Researcher: The target is a bacterial STAS/SEC14 domain-containing protein.

Target sequence: MQGSVWVELSGGIVIARFRGEPTEALLRETQERVLVLLQDTTRRKVLYDALEMEPPSVELTLIQQQLSEEIHKIGVKVALLVPNSRLAYLSRLAFGAGNYRVFYNDLGEAIAWLMAD

Starting binder sequence: MLAEAERKERRIIALAQIVSADLSRGRVSREGERAVREIIRNLEEIIDLYDRQDPEEGAEVIARLARILGGLFRRLREYEERRRRARAAA

Predicted structure:
């Protein structure tokens, strides 16, 4: 298996950390786990850590766009942690309708933004 | 400013109108299907161009395109899901 995800609740933030090549199945699994963990916190904050993620195709990114609509509807603040401009563009395509922000290689800034309300 | 990327953006918007018209008629034609594939291809190319040449401008362009296309892709996915259910029920 080339891609994997680790999903956890830490300090009131749901964190999904991707590694390797994502698939539709991986994105849908991640979405289910994120939604479950969001029920365990009142903060409604998610960090997607894509620092070790291989960039998906536009087609796969559009699947994430569909999934992210569900996140946006419940008022979740989303931080995208990315290593380069290509993943930043794909993140904007996937999350562009919602309350999101993209951070380049800066976990601390992403957390600070999420916690600032 | 990338003139090639601007032409591709205008092309995407025109193609989106074709798909939107089809969705309003309740059926995506062969032309509409080709338009969707061409939109995706042009998005890949725009991403490649801006990633190489002007990343800051690319961020703004992709955010704008995401807003323009988000509703269209949602409608297309809903159309495809309805079609899949109708075939499964038959």
């Amino acid at each position: 298996m080339q891609g994997s995800v680790w999903v956890e609740l830490s300090g009131g933030i749901v964190i999904a950390r991707f590694r390797g090549e994502p698939t539709e199945a991986l994105l849908r699994e991640t979405q289910e786990r994120v939604l479950v963990l969001l029920q365990d916190t009142t903060r409604r904050k998610v960090l997607y850590d894509a620092l070790e993620m291989e960039p998906p195709s536009v087609e796969l990114t559009l699947i994430q766009q569909q999934l992210s609509e569900e996140i946006h509807k419940i008022g979740v603040k989303v931080a995208l942690l990315v290593p380069n401009s290509r993943l930043a563009y794909l993140s904007r395509l996937a999350f562009g309708a919602g309350n999101y922000r993209v951070f380049y290689n800066d976990l601390g800034e992403a957390i600070a933004w999420l916690m600032a309300d | 400013m990338l003139a090639e990327a601007e032409r591709k953006e205008r092309r995407i918007i025109a193609l989106a109108q074709i798909v939107s018209a089809d969705l309003s008629r309740g059926r995506v034609s062969r032309e509409g299907e080709r338009a969707v594939r061409e939109i995706i291809r042009n998005l890949e190319e725009i991403i490649d161009l801006y990633d190489r040449q002007d990343p800051e401008e690319g961020a703004e362009v992709i955010a704008r395109l995401a807003r323009i296309l988000g509703g269209l892709f949602r409608r297309l996915r809903e159309y495809e899901e309805r079609r899949r259910r109708a075939r499964a029920a038959a």

Modeller: Every structure and outcome here comes from computational prediction, with nothing measured in an assay.

Researcher: What happens with arginine in place of Leu43, phenylalanine in place of Ala59 and valine in place of Ile62 in the binder?

Modeller: Computed binding drops sharply, so the starting design remains the parent sequence. Leu43, on helix 2, originally meets the target's Val58. On helix 3, Ala59 meets the target's Arg92, and Ile62 its Tyr89 and Leu93. The candidate cannot be placed reliably. Charge in a greasy patch or crowding by the ring could be responsible.

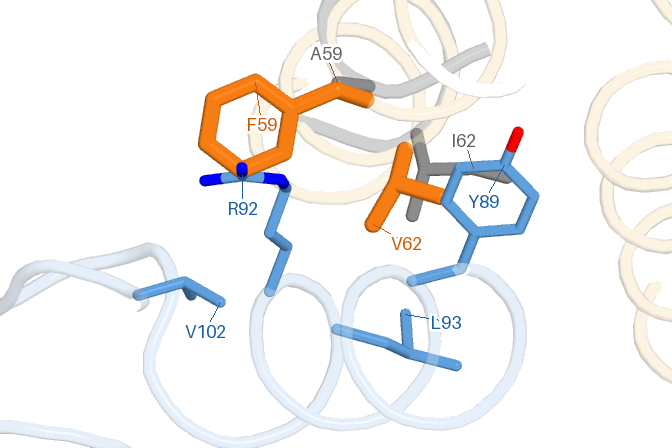
Phenylalanine in place of Ala59 and valine in place of Ile62, overlaid on the parent's pose, with old side chains gray, new ones orange and target Tyr89, Arg92, Leu93 and Val102 blue. Each close-up shows one of several predicted models, with close polar atoms joined by dashes; the text goes by what most predictions agree on, which may be fewer bonds.

Researcher: What about phenylalanine in place of Tyr50 and aspartate in place of Glu56?

Modeller: The modelled interaction gets stronger, and this becomes the parent sequence. Without its hydroxyl, the ring at position 50 still rests against the target's Tyr89. In the binder's loop, Glu56 has no lasting partner, whereas Asp56 forms a salt bridge with the target's Arg92. Either mutation could account for the gain.

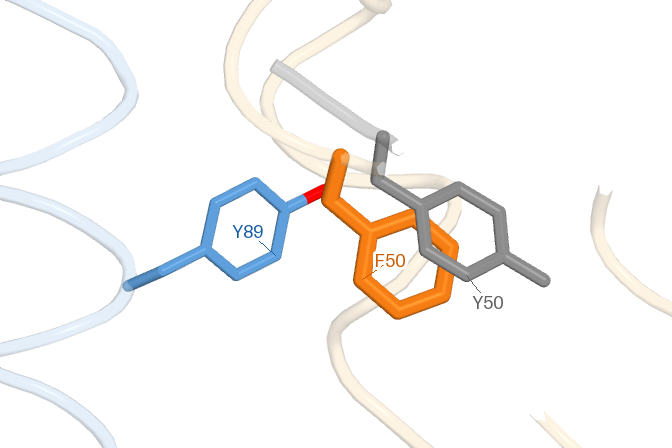
Phenylalanine in place of Tyr50, beside target Tyr89.

Researcher: And glutamine in place of Ile47, with leucine in place of Ile62?

Modeller: Computed binding falls steeply, and neither is kept. In the parent sequence, Ile47 lies against the target's Arg86, and Ile62 against its Tyr89, Arg92 and Leu93. No dependable arrangement emerges for the candidate. This surface may tolerate a polar amide or a differently branched side chain poorly.

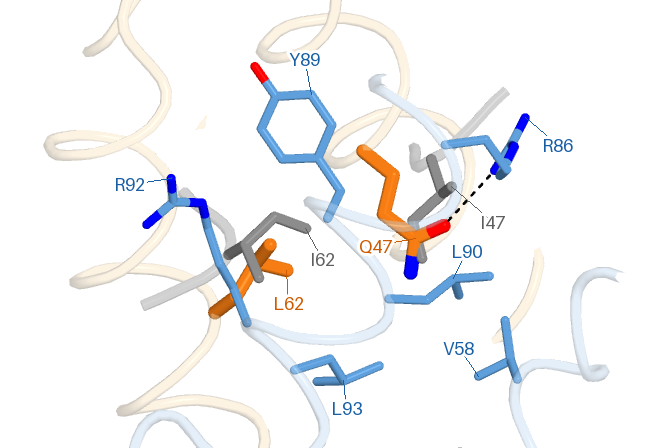
Glutamine in place of Ile47 and leucine in place of Ile62, with target Arg86, Tyr89, Arg92 and Leu93.

Researcher: How about lysine in place of Asp51, glutamate in place of Asp54 and tyrosine in place of Leu69?

Modeller: The modelled interaction gets much weaker, so the parent sequence stays. There, Asp51 pairs with the target's Arg86, Asp54 has a backbone hydrogen bond with its Tyr89, and Leu69 grazes its Gln65. The new contacts are uncertain, though lysine could repel that arginine and tyrosine may be too bulky.

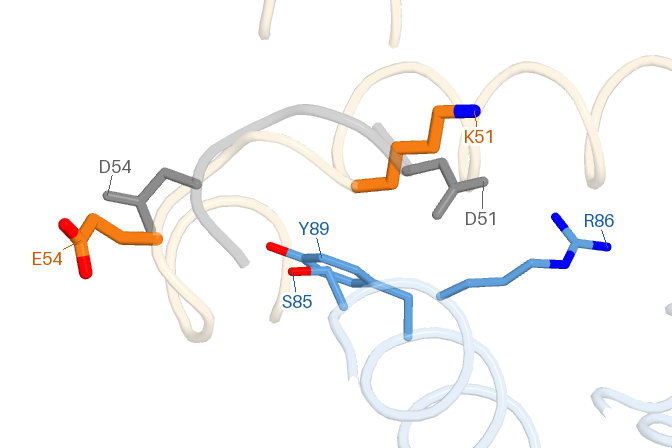
Lysine in place of Asp51 and glutamate in place of Asp54, near target Ser85, Arg86 and Tyr89.

Researcher: What comes of tyrosine in place of Phe50, aspartate in place of Arg74 and histidine in place of Arg77?

Modeller: Computed binding goes down, and the candidate is dropped. On helix 3, Arg74 forms a salt bridge with the target's Glu69. Asp74 hydrogen-bonds to the target's Gln65 but brings negative charge near that glutamate, a likely penalty. His77 keeps contact with the target's Gln66, losing arginine's hydrogen bond there and its contact with target Ile63. Either ring at position 50 meets the target's Tyr89.

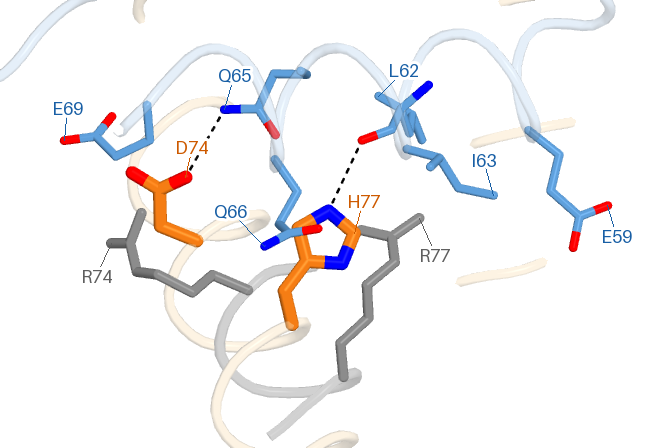
Histidine in place of Arg77 and aspartate in place of Arg74, with target Ile63, Gln65, Gln66 and Glu69.

Researcher: And isoleucine in place of Glu57, with methionine in place of Ala66?

Modeller: A large fall in computed binding rules this candidate out. Position 57 keeps its backbone hydrogen bond with the target's Tyr89. Ala66 touches the target's Leu93 and has a backbone hydrogen bond with its Gln65. Methionine loses that bond while reaching further, to target Gly96 and Ala97. The binder's Asp51 also loses its salt bridge, so the added bulk may shift the binder.

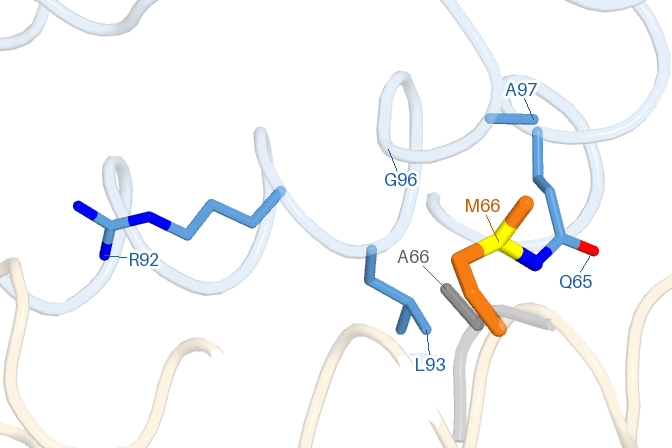
Methionine in place of Ala66, among target Gln65, Arg92, Leu93, Gly96 and Ala97.

Researcher: What does alanine in place of Asp51 do?

Modeller: Computed binding goes up, and the mutation joins the parent sequence. Alanine, on helix 2, still touches the target's Arg86 but gives up the salt bridge, so the contacts alone don't explain the gain. Perhaps the binder's Asp48 already satisfies that arginine, while alanine favors the helix and costs less to remove from water.

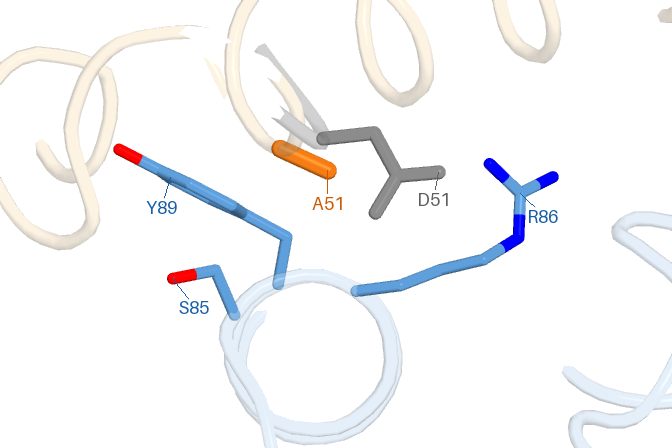
Alanine in place of Asp51, near target Ser85, Arg86 and Tyr89.

Researcher: What about isoleucine in place of Leu43, valine in place of Ile47 and leucine in place of Ala51?

Modeller: The modelled interaction weakens greatly, and none carries forward. Position 43 keeps the target's Val58 but loses its Leu93. Ile47 nestles against target Arg86, Tyr89 and Leu90, whereas the shorter valine only skims the first two. Leu51 adds contact with target Ser85 and Tyr89, apparently without making up for the looser fit nearby.

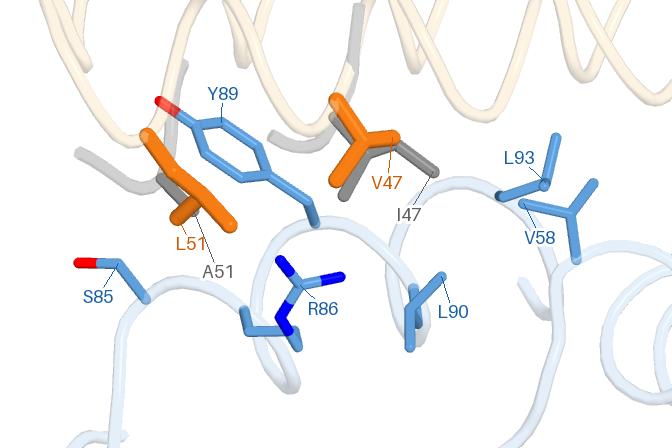
Leucine in place of Ala51 and valine in place of Ile47, with target Ser85, Arg86, Tyr89 and Leu90.

Researcher: And aspartate in place of Leu43, asparagine in place of Asp48 and valine in place of Phe73?

Modeller: Computed binding goes far down, leaving the parent sequence unchanged. Leu43 normally covers the target's Val58 and Leu93, Asp48 pairs with its Arg86, and Phe73 lies on its Leu62. The candidate's placement is unresolved, but burying an acid, removing a charge pair and shrinking a hydrophobic contact could each hurt.

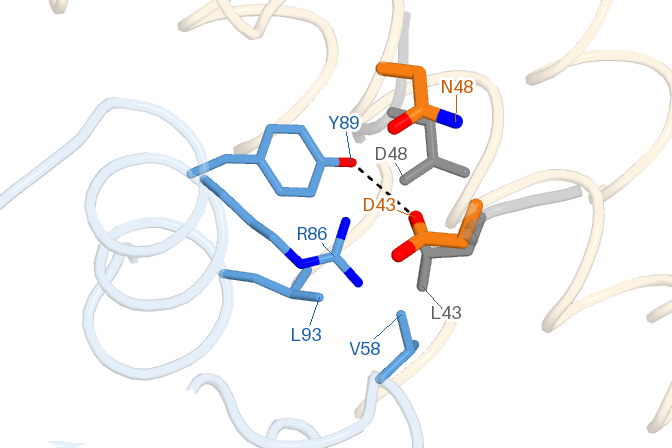
Aspartate in place of Leu43 and asparagine in place of Asp48, with target Val58, Arg86, Tyr89 and Leu93.

Researcher: How do valine in place of Leu43 and tyrosine in place of Phe73 fare?

Modeller: Computed binding holds about level, so the parent sequence stays. Val43 retains the target's Val58 but not its Leu93. Tyr73 meets the target's Leu62 as phenylalanine does, and the binder's Leu69 joins it. Keeping a hydrophobic side chain and a ring at these positions seems sufficient.

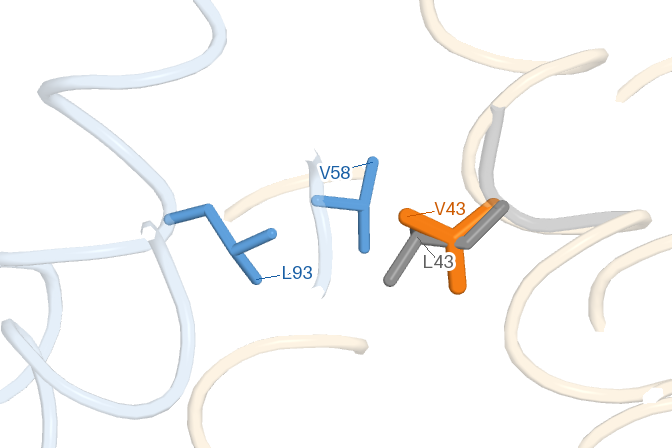
Valine in place of Leu43, beside target Val58 and Leu93.

Researcher: What about proline in place of Asp54, phenylalanine in place of Arg77 and leucine in place of Ala88?

Modeller: The modelled interaction strengthens, and all three enter the parent sequence. Pro54 keeps the backbone hydrogen bond with the target's Tyr89 and may stiffen the loop. Phe77 preserves contact with target Ile63 and Gln66. It gives up arginine's hydrogen bond to that glutamine and salt bridge to target Glu24, but also removes a like charge near target Arg28. Position 88 makes no consistent contact either way. No single mutation can be credited.

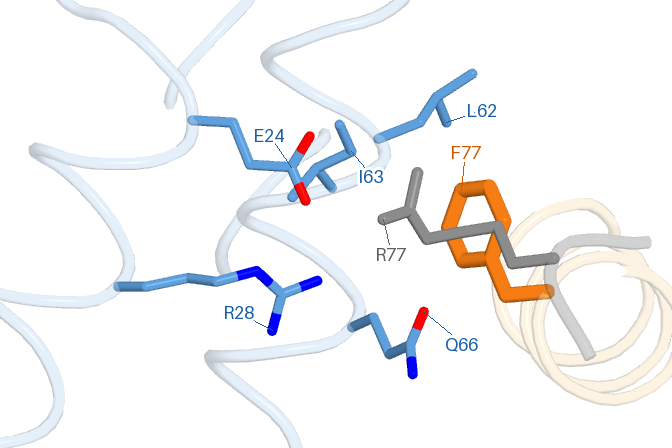
Phenylalanine in place of Arg77, with target Glu24, Arg28, Leu62, Ile63 and Gln66.

Researcher: And alanine in place of Gly58, with isoleucine in place of Leu69?

Modeller: There is little change in computed binding, and neither is adopted. Ala58 keeps the backbone hydrogen bond with the target's Tyr89 and now leans against that residue. Ile69, like leucine, only brushes target Leu62 and Gln65. Losses elsewhere, including the salt bridge from binder Glu44 to target Arg86, may offset the added contact.

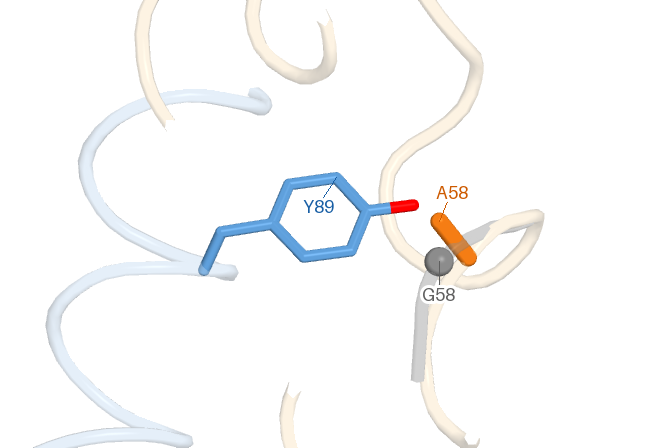
Alanine in place of Gly58, beside target Tyr89.

Researcher: What follows from valine in place of Leu43, leucine in place of Ile47 and glutamate in place of Ala66?

Modeller: The modelled interaction gets weaker, so the parent sequence stands. Val43 again loses the target's Leu93, while Leu47 keeps isoleucine's partners. Glu66 adds hydrogen bonds to the target's Gln65 and the backbone of its Ala97, but the binder's Ala51 and Ala59 lose their contacts. Accommodating a larger, charged group may cost more than those bonds return.

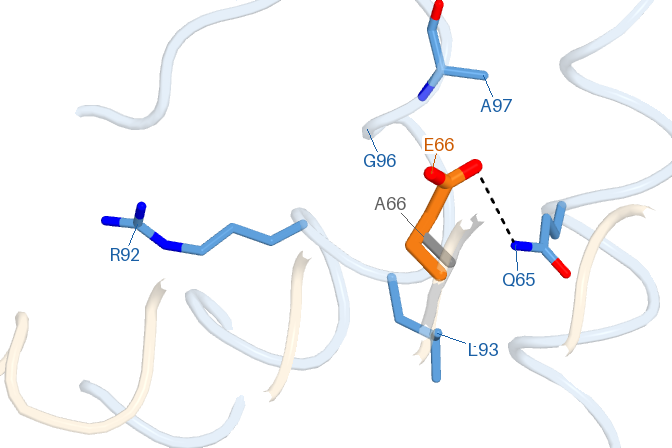
Glutamate in place of Ala66, among target Gln65, Arg92, Leu93, Gly96 and Ala97.

Researcher: How about glutamate in place of Ala14, glutamate in place of Ala63 and arginine in place of Glu80?

Modeller: Computed binding is essentially unchanged, and so the parent sequence stays. None of the original residues engages the target consistently. Of the new ones, only Glu63 does, with a salt bridge to the target's Arg92 and a hydrogen bond to its Tyr100. Such polar contacts may gain little because water competes for them.

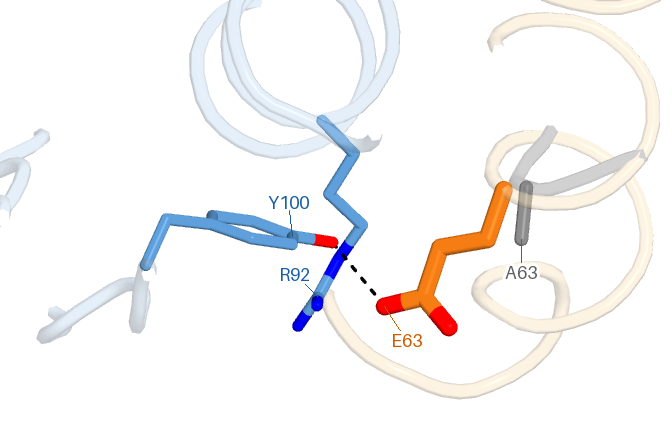
Glutamate in place of Ala63, near target Arg92 and Tyr100.

Researcher: And methionine in place of Ala51, with serine in place of Leu69?

Modeller: This candidate has a far weaker modelled interaction and is set aside. Met51 touches the target's Arg86 as alanine does, and Ser69 turns a glancing contact with target Gln65 into a hydrogen bond. In the binder's loop, Gln53 and Pro54 lose backbone hydrogen bonds while Asp56 gains one. Methionine may disturb the loop, or serine may destabilize helix 3.

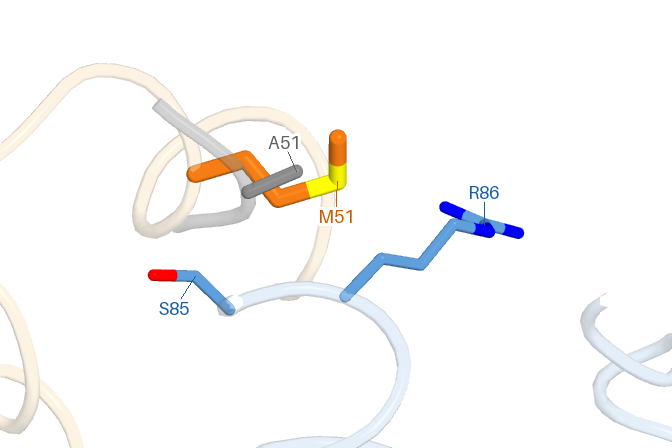
Methionine in place of Ala51, beside target Ser85 and Arg86.

Researcher: What about isoleucine in place of Pro54 and serine in place of Phe77?

Modeller: Computed binding declines, and neither is kept. Ile54 preserves the backbone hydrogen bond with the target's Tyr89. Where Phe77 covers target Ile63 and Gln66, serine scarcely reaches the glutamine. Lost packing is a plausible cause, though a looser loop could contribute.

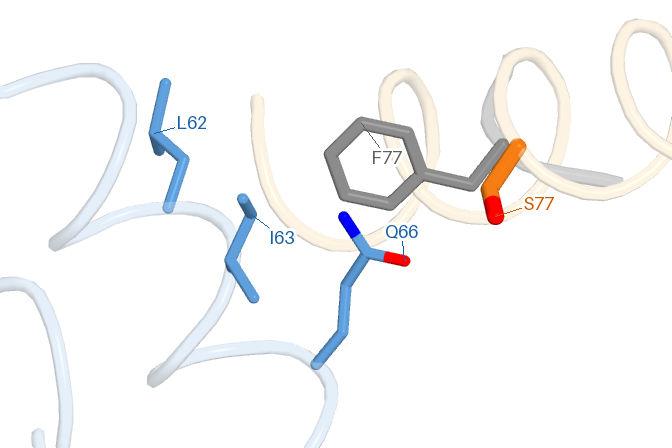
Serine in place of Phe77, with target Leu62, Ile63 and Gln66.

Researcher: Which design comes out best overall?

Modeller: The current parent sequence, carrying Phe50, Ala51, Pro54, Asp56, Phe77 and Leu88. Its computed binding is far above the starting design's, and its interface is predicted with confidence.

Final sequence: MLAEAERKERRIIALAQIVSADLSRGRVSREGERAVREIIRNLEEIIDLFARQPPDEGAEVIARLARILGGLFRRLFEYEERRRRARLAA

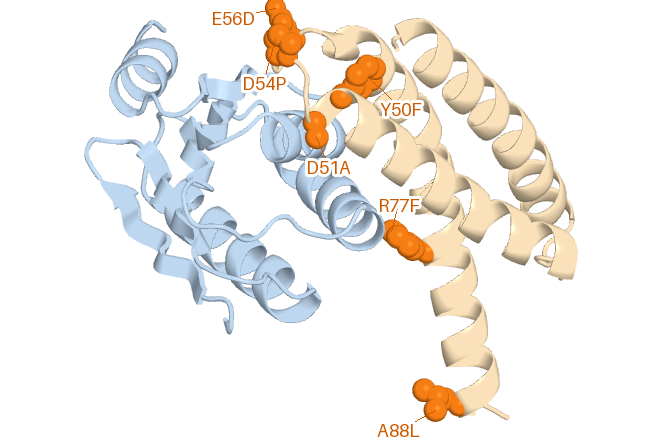
The whole final complex, with the target pale blue, the binder pale orange and side chains that differ from the start as orange spheres.

Researcher: What does this target want from a binder?

Modeller: The predictions favor hydrophobic side chains at binder positions 40, 43, 47, 50 and 62, covering the target's Val58, Tyr89, Leu90 and Leu93, and aromatic rings at 73 and 77 over its Leu62, Ile63 and Gln66. Around these, acids at 44 and 48 pair with the target's Arg86, and arginine at 74 with its Glu69. The binder's loop, including Pro54, supplies backbone hydrogen bonds with the target's Tyr89.

They also favor keeping positions 51 and 66 small, although only alanine at 51 is assessed alone. The combined mutations suggest avoiding charge at 43, a polar or shorter residue at 47, an acid at 74 and a small polar residue at 77. Extra contacts do not reliably raise computed binding when existing ones are lost in exchange.